Scientist: The target is a TIGR03067 domain-containing protein from a Planctomycetaceae bacterium: MRVLTTAVVAGLLLAGSAFGEDAETAIKPKKIQGTWERRIEKENLKVVVVKIITPTHLAVFHQTDSNGHHTLQGHGGTYELKGNIFTEKYEFSSNENLIGKDSVSQLKLVGDELHQTWIDNGRPRATEVWTRVKSPKRD

The starting nanobody, numbered sequentially along its chain, is: EVQLQASGGGLVQAGGSLRLSCAASRSVSFSYESGWYRQAPGKQRELVASIDIVGDTNYPDSVKGRFAISRDNAENTVYLQMNSLKPEDTAVYYCNTRINPTIEFWGQGTQVTVSS

Co-folded model of the target and the binder:
Amino acid sequence: MRVLTTAVVAGLLLAGSAFGEDAETAIKPKKIQGTWERRIEKENLKVVVVKIITPTHLAVFHQTDSNGHHTLQGHGGTYELKGNIFTEKYEFSSNENLIGKDSVSQLKLVGDELHQTWIDNGRPRATEVWTRVKSPKRD
Amino acid sequence: EVQLQASGGGLVQAGGSLRLSCAASRSVSFSYESGWYRQAPGKQRELVASIDIVGDTNYPDSVKGRFAISRDNAENTVYLQMNSLKPEDTAVYYCNTRINPTIEFWGQGTQVTVSS
């Protein structure tokens, strides 16, 4: 069934205040700007993914240290944010076949966390949770 | 066009073993989620092994205990060790990898044939 995700995203953006519309619908673009990270550490494995969002562009870096071996991959481009629907439009990448492709997700801000639920063919797939990276000069 | 190269297939007798390899070019990383799938003639493609960003693996019951997926980031390669092979394991085997949950890349298939 392919309809559920589309209905949730489209229909709830306009729900009234009695139904919690403000909490689940629109996100101001400035609120997602900044540096976000995901860190995963296990014995002999360290993964750091950094997402940088400017007013016009995003960049993502995947850094992996595994059994003493270090790798780095990256991609990025422009984006659109319509309500809480985020579209990443890839224009540069360590994987050239990514250039020209798009990814769609639904965003939710929860404190210092950005919850990104990836949308595939109108259906939610997985949620990744990003933590805002604080600048020493701001604090 | 092809970003992944699967190899190691062939003909093997029942009870035997094979090790499949999936190598990526410099432009593709196996650091997120990767998997092996198979498709027998007249059947739908099915997952046989996956490995996620932290190295946790998953297998369907039909191959659990016989197949093992592993990842070598230094060689930029994902492997499928297949032991105790049965004729019903005969299929074309494909590998894939993802950069996020929605964007995936596939390799060309490699034929595995298990004779009785």
């Amino acid at each position: 069934m392919r309809v559920l995700t589309t209905a949730v995203v489209a229909g709830l953006l306009l729900a009234g205040s009695a139904f919690g519309e403000d909490a689940e619908t629109a996100i101001k673009p400035k609120k997602i700007q900044g540096t976000w990270e995901r860190r995963i550490e296990k014995e002999n494995l360290k993964v750091v993914v950094v997402k940088i969002i400017t007013p016009t562009h995003l960049a993502v870096f995947h850094q992996t240290d595994s059994n003493g071996h270090h790798t780095l991959q990256g991609h990025g481009g422009t984006y659109e944010l319509k309500g809480n629907i985020f579209t990443e439009k890839y224009e540069f990448s360590s994987n050239e076949n990514l250039i020209g492709k798009d990814s769609v997700s639904q965003l939710k801000l929860v404190g210092d966390e950005l919850h990104q639920t990836w949308i595939d063919n109108g259906r939610p797939r997985a949620t990744e949770v990003w933590t805002r990276v604080k600048s020493p000069k701001r604090d | 066009e092809v970003q992944l190269q699967a190899s190691g297939g062939g003909l093997v007798q029942a009870g035997g073993s094979l090790r499949l390899s999936c190598a990526a070019s410099r432009s593709v990383s196996f650091s997120y989620e990767s998997g092996w799938y198979r498709q027998a003639p007249g059947k739908q493609r099915e997952l046989v092994a996956s490995i996620d960003i932290v190295g946790d693996t998953n297998y369907p019951d039909s191959v659990k205990g016989r197949f093992a997926i592993s990842r070598d980031n230094a060689e930029n390669t994902v492997y499928l060790q297949m032991n105790s092979l049965k004729p019903e394991d005969t299929a074309v085997y494909y590998c894939n990898t993802r950069i996020n949950p929605t964007i995936e890349f596939w390799g060309q298939g490699t034929q595995v044939t298990v004779s009785s």

Colleague: All structures and binding effects here are model predictions, so experiments might show something different.

Scientist: The first trial makes S31->R in the binder's CDR1 and I103->F in CDR3. What happens?

Colleague: The design is predicted to bind more weakly. S31 only grazes the target's H62 and T64, while I103 rests against its Y90 and L98. Both replacements are bulkier and might crowd the interface, but the variant has no reliable pose to confirm that. The starting design remains the current lead.

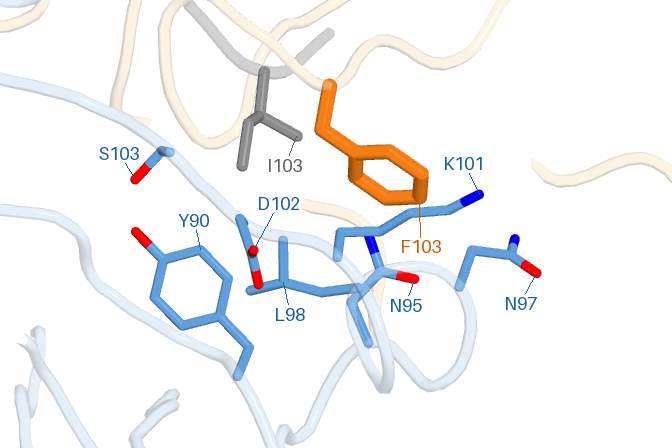
The I103->F swap near target Y90 and L98, with the old side chain gray, the new one orange and target residues blue. The close-ups each come from a single predicted structure, whose polar contacts are dashed; the description keeps to bonds found in a majority of the models.

Scientist: What about N100->I in CDR3?

Colleague: It is predicted to bind much more tightly and becomes the current lead. N100 hydrogen-bonds to the target's Y90 and S103 and touches W118. Isoleucine gives up those bonds and lies against both aromatic rings. I infer that burying a well-fitting nonpolar side chain here is worth more than the polar contacts.

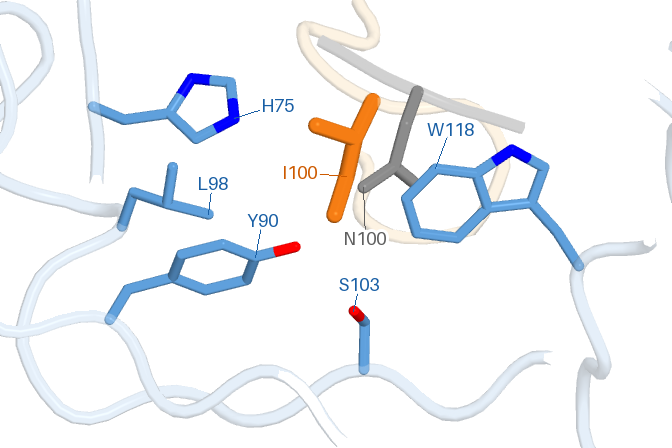
N100->I beside target Y90, S103 and W118.

Scientist: Next door, a trial combines P101->F and T102->Y.

Colleague: Predicted binding is far weaker, so neither stays. Both original residues touch the target's W118, with P101 also reaching A126, and T102 reaching D120 and R125. No trustworthy pose emerges for the variant. Added bulk or the loss of proline's rigidity could disturb the loop.

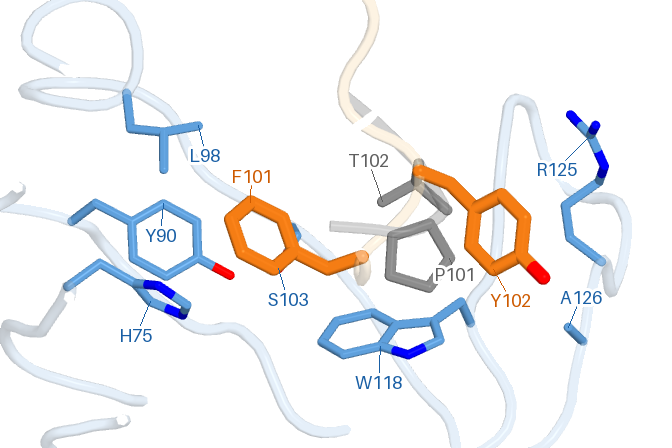
P101->F and T102->Y near target W118, R125 and A126.

Scientist: And R98->W, also in CDR3?

Colleague: That is predicted to bind more weakly and is dropped. R98 sits near the target's R125, another positive charge. Tryptophan removes that pairing and leans on R125, though the binder's T102 loses touch with the same residue. Relieving an apparent repulsion doesn't guarantee a gain.

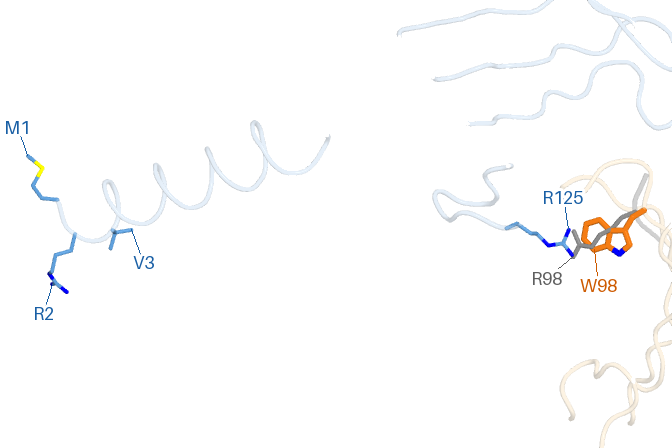
R98->W beside target R125.

Scientist: How do S31->I in CDR1 and G55->L in CDR2 fare together?

Colleague: They are predicted to bind more tightly, and both join the current lead. I31 trades serine's hydrogen bond to the target's Q73 for packing against H62 and Q73. L55 reaches the target's L45, where glycine made no lasting contact. Either added nonpolar surface could account for the gain.

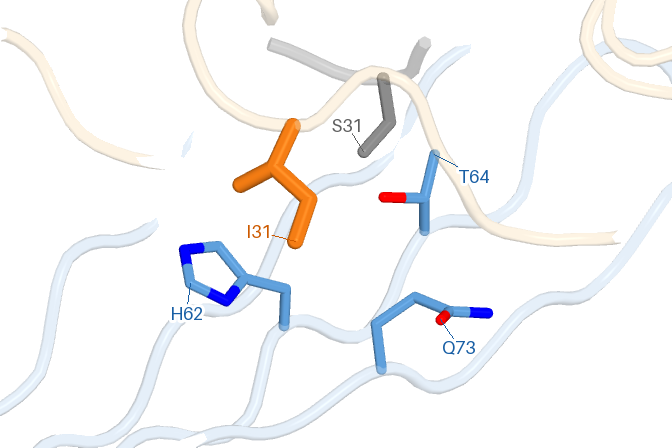
S31->I with target H62, T64 and Q73.

Scientist: Suppose R98->W comes with P101->Y.

Colleague: The pair is predicted to bind far more weakly and is discarded. W98 meets the target's D120 and R125, and Y101 adds R125 and E128 to proline's partners. But the binder shifts, losing the salt bridge from its R26 to the target's E96 and backbone hydrogen bonds from its N-terminus. The rings may fit only by displacing the rest.

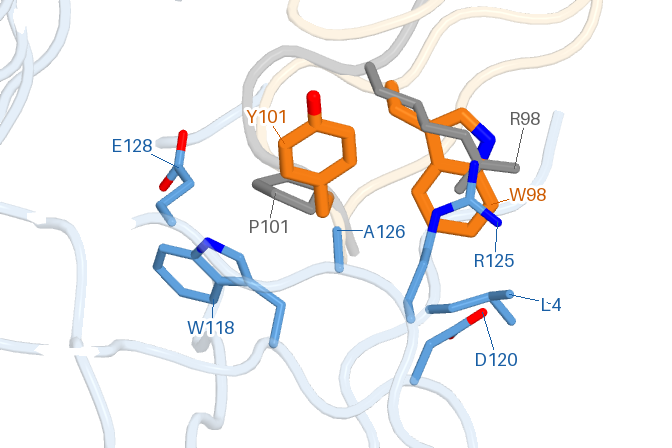
R98->W and P101->Y near target W118, D120, R125 and E128.

Scientist: What comes of V28->L in CDR1 with I53->V in CDR2?

Colleague: The prediction is weaker binding, leaving the current lead unchanged. Position 28 only brushes the target with either side chain. I53 sits against the target's V47, whereas the shorter valine just skims I40, L45 and V47. That hydrophobic patch may be underfilled, although the swaps aren't separated.

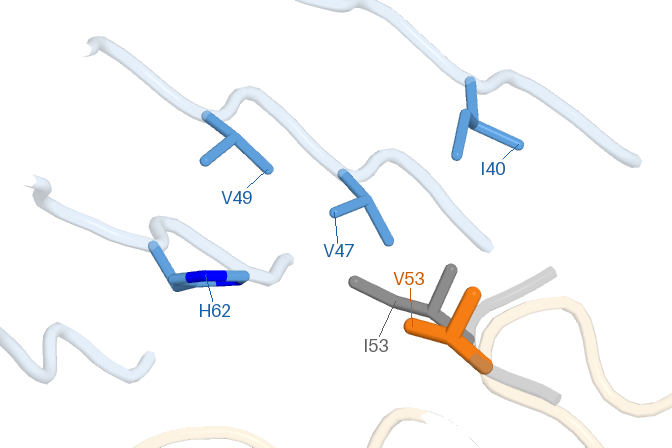
I53->V facing target I40, V47 and V49.

Scientist: Then there's V54->I in CDR2 with I100->H.

Colleague: This variant is predicted to bind much more weakly and goes no further. I54 keeps valine's contacts with the target's I40 and K42 and adds L45. H100 still touches the target's Y90 and W118, even hydrogen-bonding to Y90. I suspect the cost of burying a polar side chain again, which would fit the asparagine result.

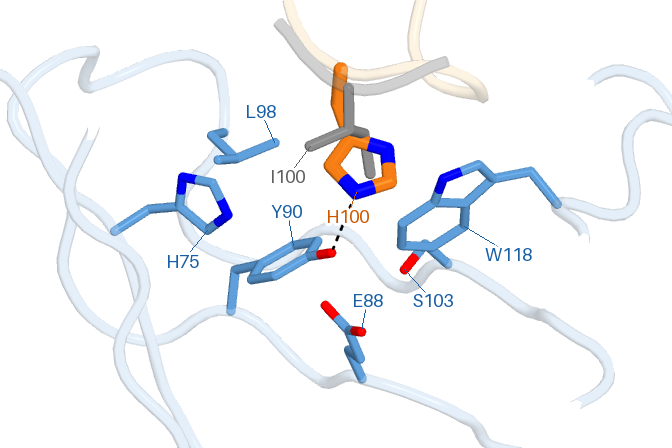
I100->H among target H75, Y90 and W118.

Scientist: How about R26->L in CDR1 and T102->A?

Colleague: Binding is predicted to weaken, so both are left behind. Leucine cannot keep R26's salt bridge to the target's E96. Alanine retains the target's W118 but loses threonine's reach to D120 and R125. Either loss could matter, and a new salt bridge from the binder's R98 to D120 apparently doesn't compensate.

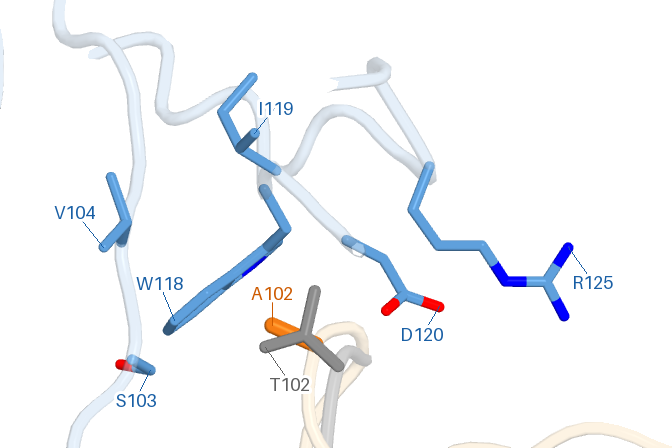
T102->A near target W118, D120 and R125.

Scientist: And R26->K together with R98->Y?

Colleague: They too are predicted to bind more weakly and aren't kept. Lysine preserves the charge but doesn't hold the target's E96. Y98 touches and hydrogen-bonds to the target's R125, while the binder's I100 loses W118 and its P101 loses A126.

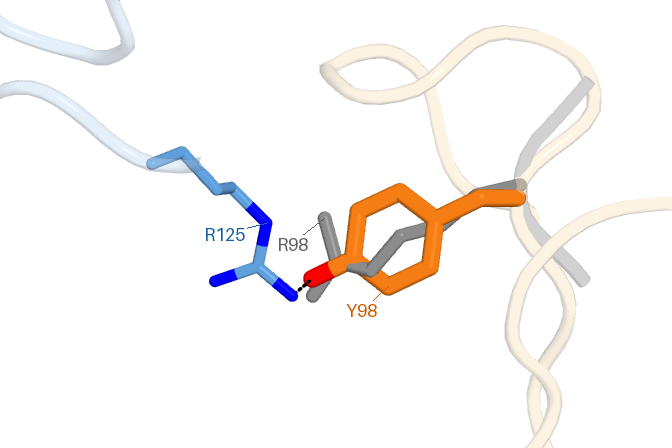
R98->Y next to target R125.

Scientist: What does R98->Y do alone?

Colleague: It is still predicted to bind more weakly, so arginine stays. Tyrosine makes the same contacts with R125, but the binder's P101 and I103 lose the target's A126 and Y90, respectively. As with tryptophan, a ring here may unsettle neighboring CDR3 contacts.

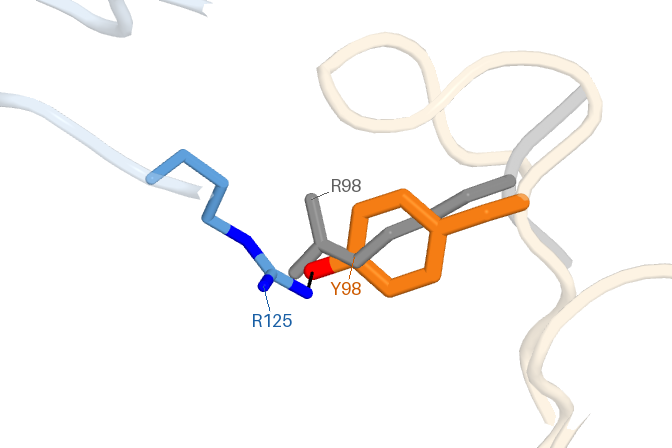
R98->Y on its own, with target R125.

Scientist: Another trial pairs E33->W in CDR1 with I99->L in CDR3.

Colleague: Much weaker binding is predicted, and the current lead stands. E33 forms a salt bridge with the target's R125, while tryptophan finds no stable partner. L99 keeps the target's N95 but loses L98. Removing the acid is a plausible cause, even though the binder's E104 now pairs with R125.

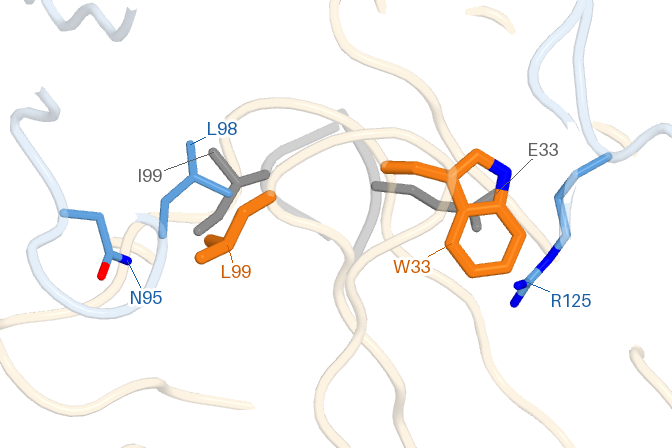
E33->W and I99->L with target N95, L98 and R125.

Scientist: What about I100->L?

Colleague: Leucine is predicted to bind more weakly, so isoleucine is retained. It keeps the target's Y90 and W118 and adds L98, so the contacts don't explain the drop. Perhaps isoleucine's branching nearer the backbone suits the site or the loop better.

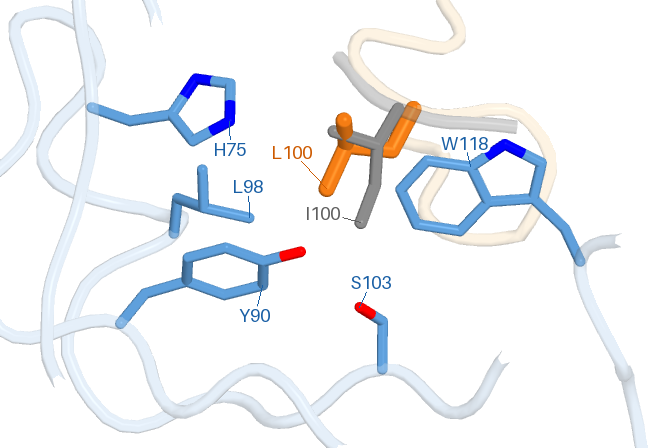
I100->L among target Y90, L98 and W118.

Scientist: Now take S29->K in CDR1 with I53->F.

Colleague: This design is predicted to bind more tightly and takes over as the current lead. F53 extends beyond the target's V47 to V49 and H62, plausibly filling that patch better. Position 29 moves from the target's Q73 to S94, and the binder's K29 and F30 make backbone hydrogen bonds to N95. The binder's Y32 also hydrogen-bonds to the target's E128, while R26 loses its salt bridge. Neither swap can take sole credit.

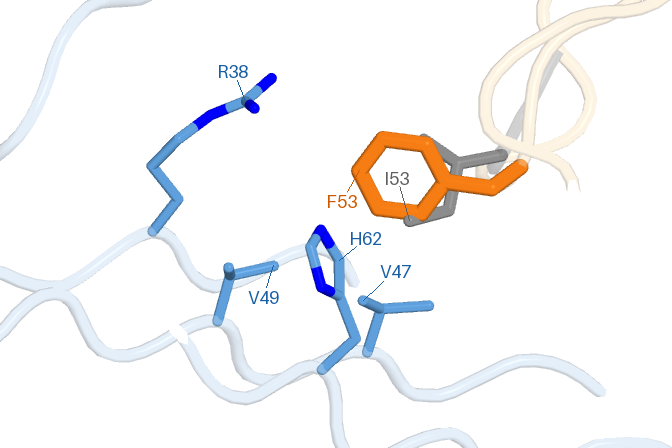
I53->F facing target V47, V49 and H62.

Scientist: What happens with Y32->L in CDR1?

Colleague: It is predicted to bind far more weakly, and tyrosine stays. Leucine has no hydroxyl for the target's E128 and makes no persistent contact. The backbone bonds to the target's N95 vanish too, suggesting that tyrosine also helps position CDR1.

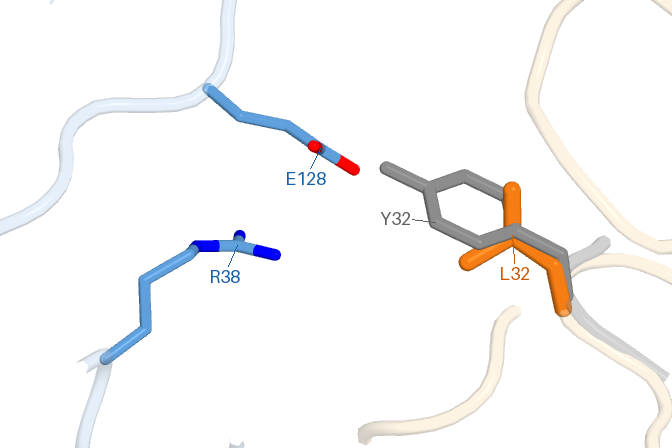
Y32->L near target R38 and E128.

Scientist: And V54->I by itself?

Colleague: Predicted binding is about the same, so the current lead keeps valine. Both residues touch the target's I40 and V47 and make a backbone hydrogen bond to K42. That points toward histidine as the problem in the earlier pair, although the surrounding design differs.

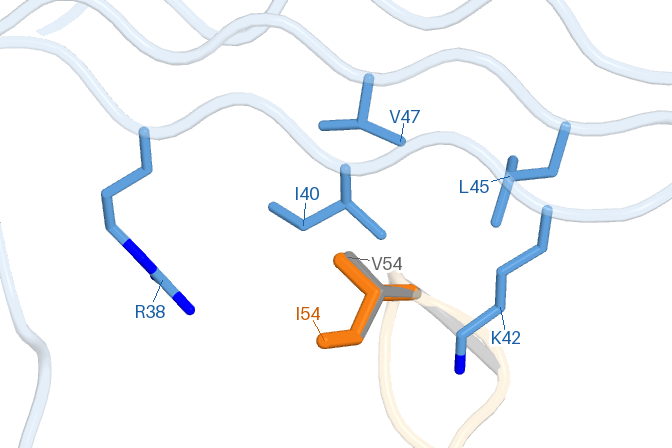
V54->I with target I40, K42 and V47.

Scientist: How does D56->T in CDR2 do with I99->L?

Colleague: There is essentially no change in predicted binding, and neither is adopted. A hydrogen bond to the target's K42 replaces the salt bridge, and L99 keeps both N95 and L98. Unless the effects cancel, both swaps are tolerated, which casts more suspicion on E33->W earlier.

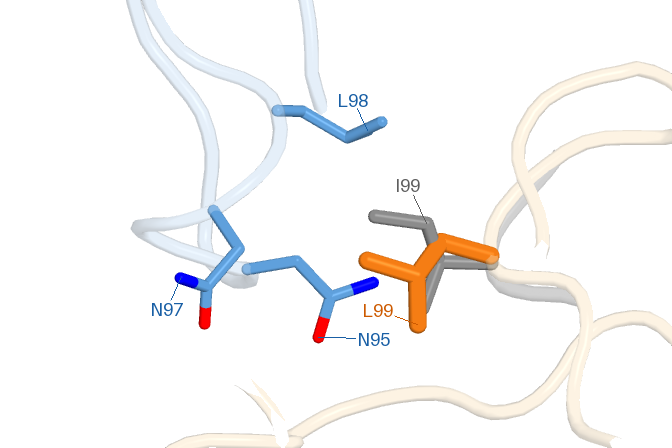
I99->L beside target N95, N97 and L98.

Scientist: What about I100->Y with T102->R?

Colleague: The combination is predicted to bind much more weakly and is set aside. Y100 leaves the target's Y90, L98 and W118 for H75, and R102 leaves W118 and D120 for S103. The binder's K29 loses its hold too. These larger side chains probably can't fit where the originals sit.

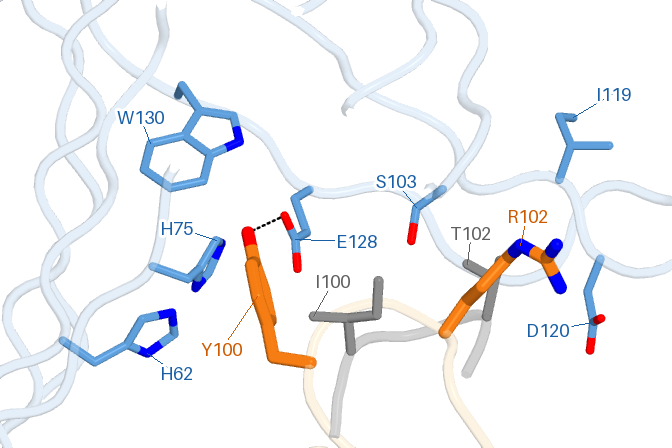
I100->Y and T102->R near target H75, S103 and D120.

Scientist: Which design comes out best overall?

Colleague: The one carrying S29->K, S31->I, I53->F, G55->L and N100->I. It has a confidently modelled interface and is predicted to bind much more tightly than the start: EVQLQASGGGLVQAGGSLRLSCAASRSVKFIYESGWYRQAPGKQRELVASIDFVLDTNYPDSVKGRFAISRDNAENTVYLQMNSLKPEDTAVYYCNTRIIPTIEFWGQGTQVTVSS

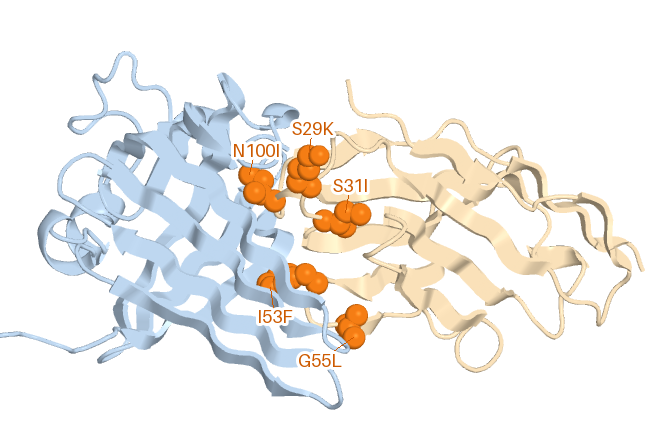
The final complex, with the target pale blue, the binder pale orange and the side chains that differ from the start as orange spheres.

Scientist: So what does this target want from a binder?

Colleague: The predictions favor closely fitted nonpolar contacts in two places. Against the target's Y90, L98 and W118, binder position 100 does best with isoleucine, supported by compact P101 and T102. Along the target's I40, L45, V47 and V49, they favor phenylalanine at 53, valine or isoleucine at 54 and leucine at 55. F53 and L55 arrive with K29 and I31, respectively, so their individual worth is uncertain.

Among polar contacts, the predictions favor keeping the binder's Y32 for the target's E128 and probably its E33 for R125. Binder positions 56 and 99 seem to tolerate modest changes. They argue against rings at 98, polar residues or even leucine at 100, and extra bulk across 100 to 103, although that bulk appears only in paired swaps. A new contact seems to pay only when the surrounding fit survives.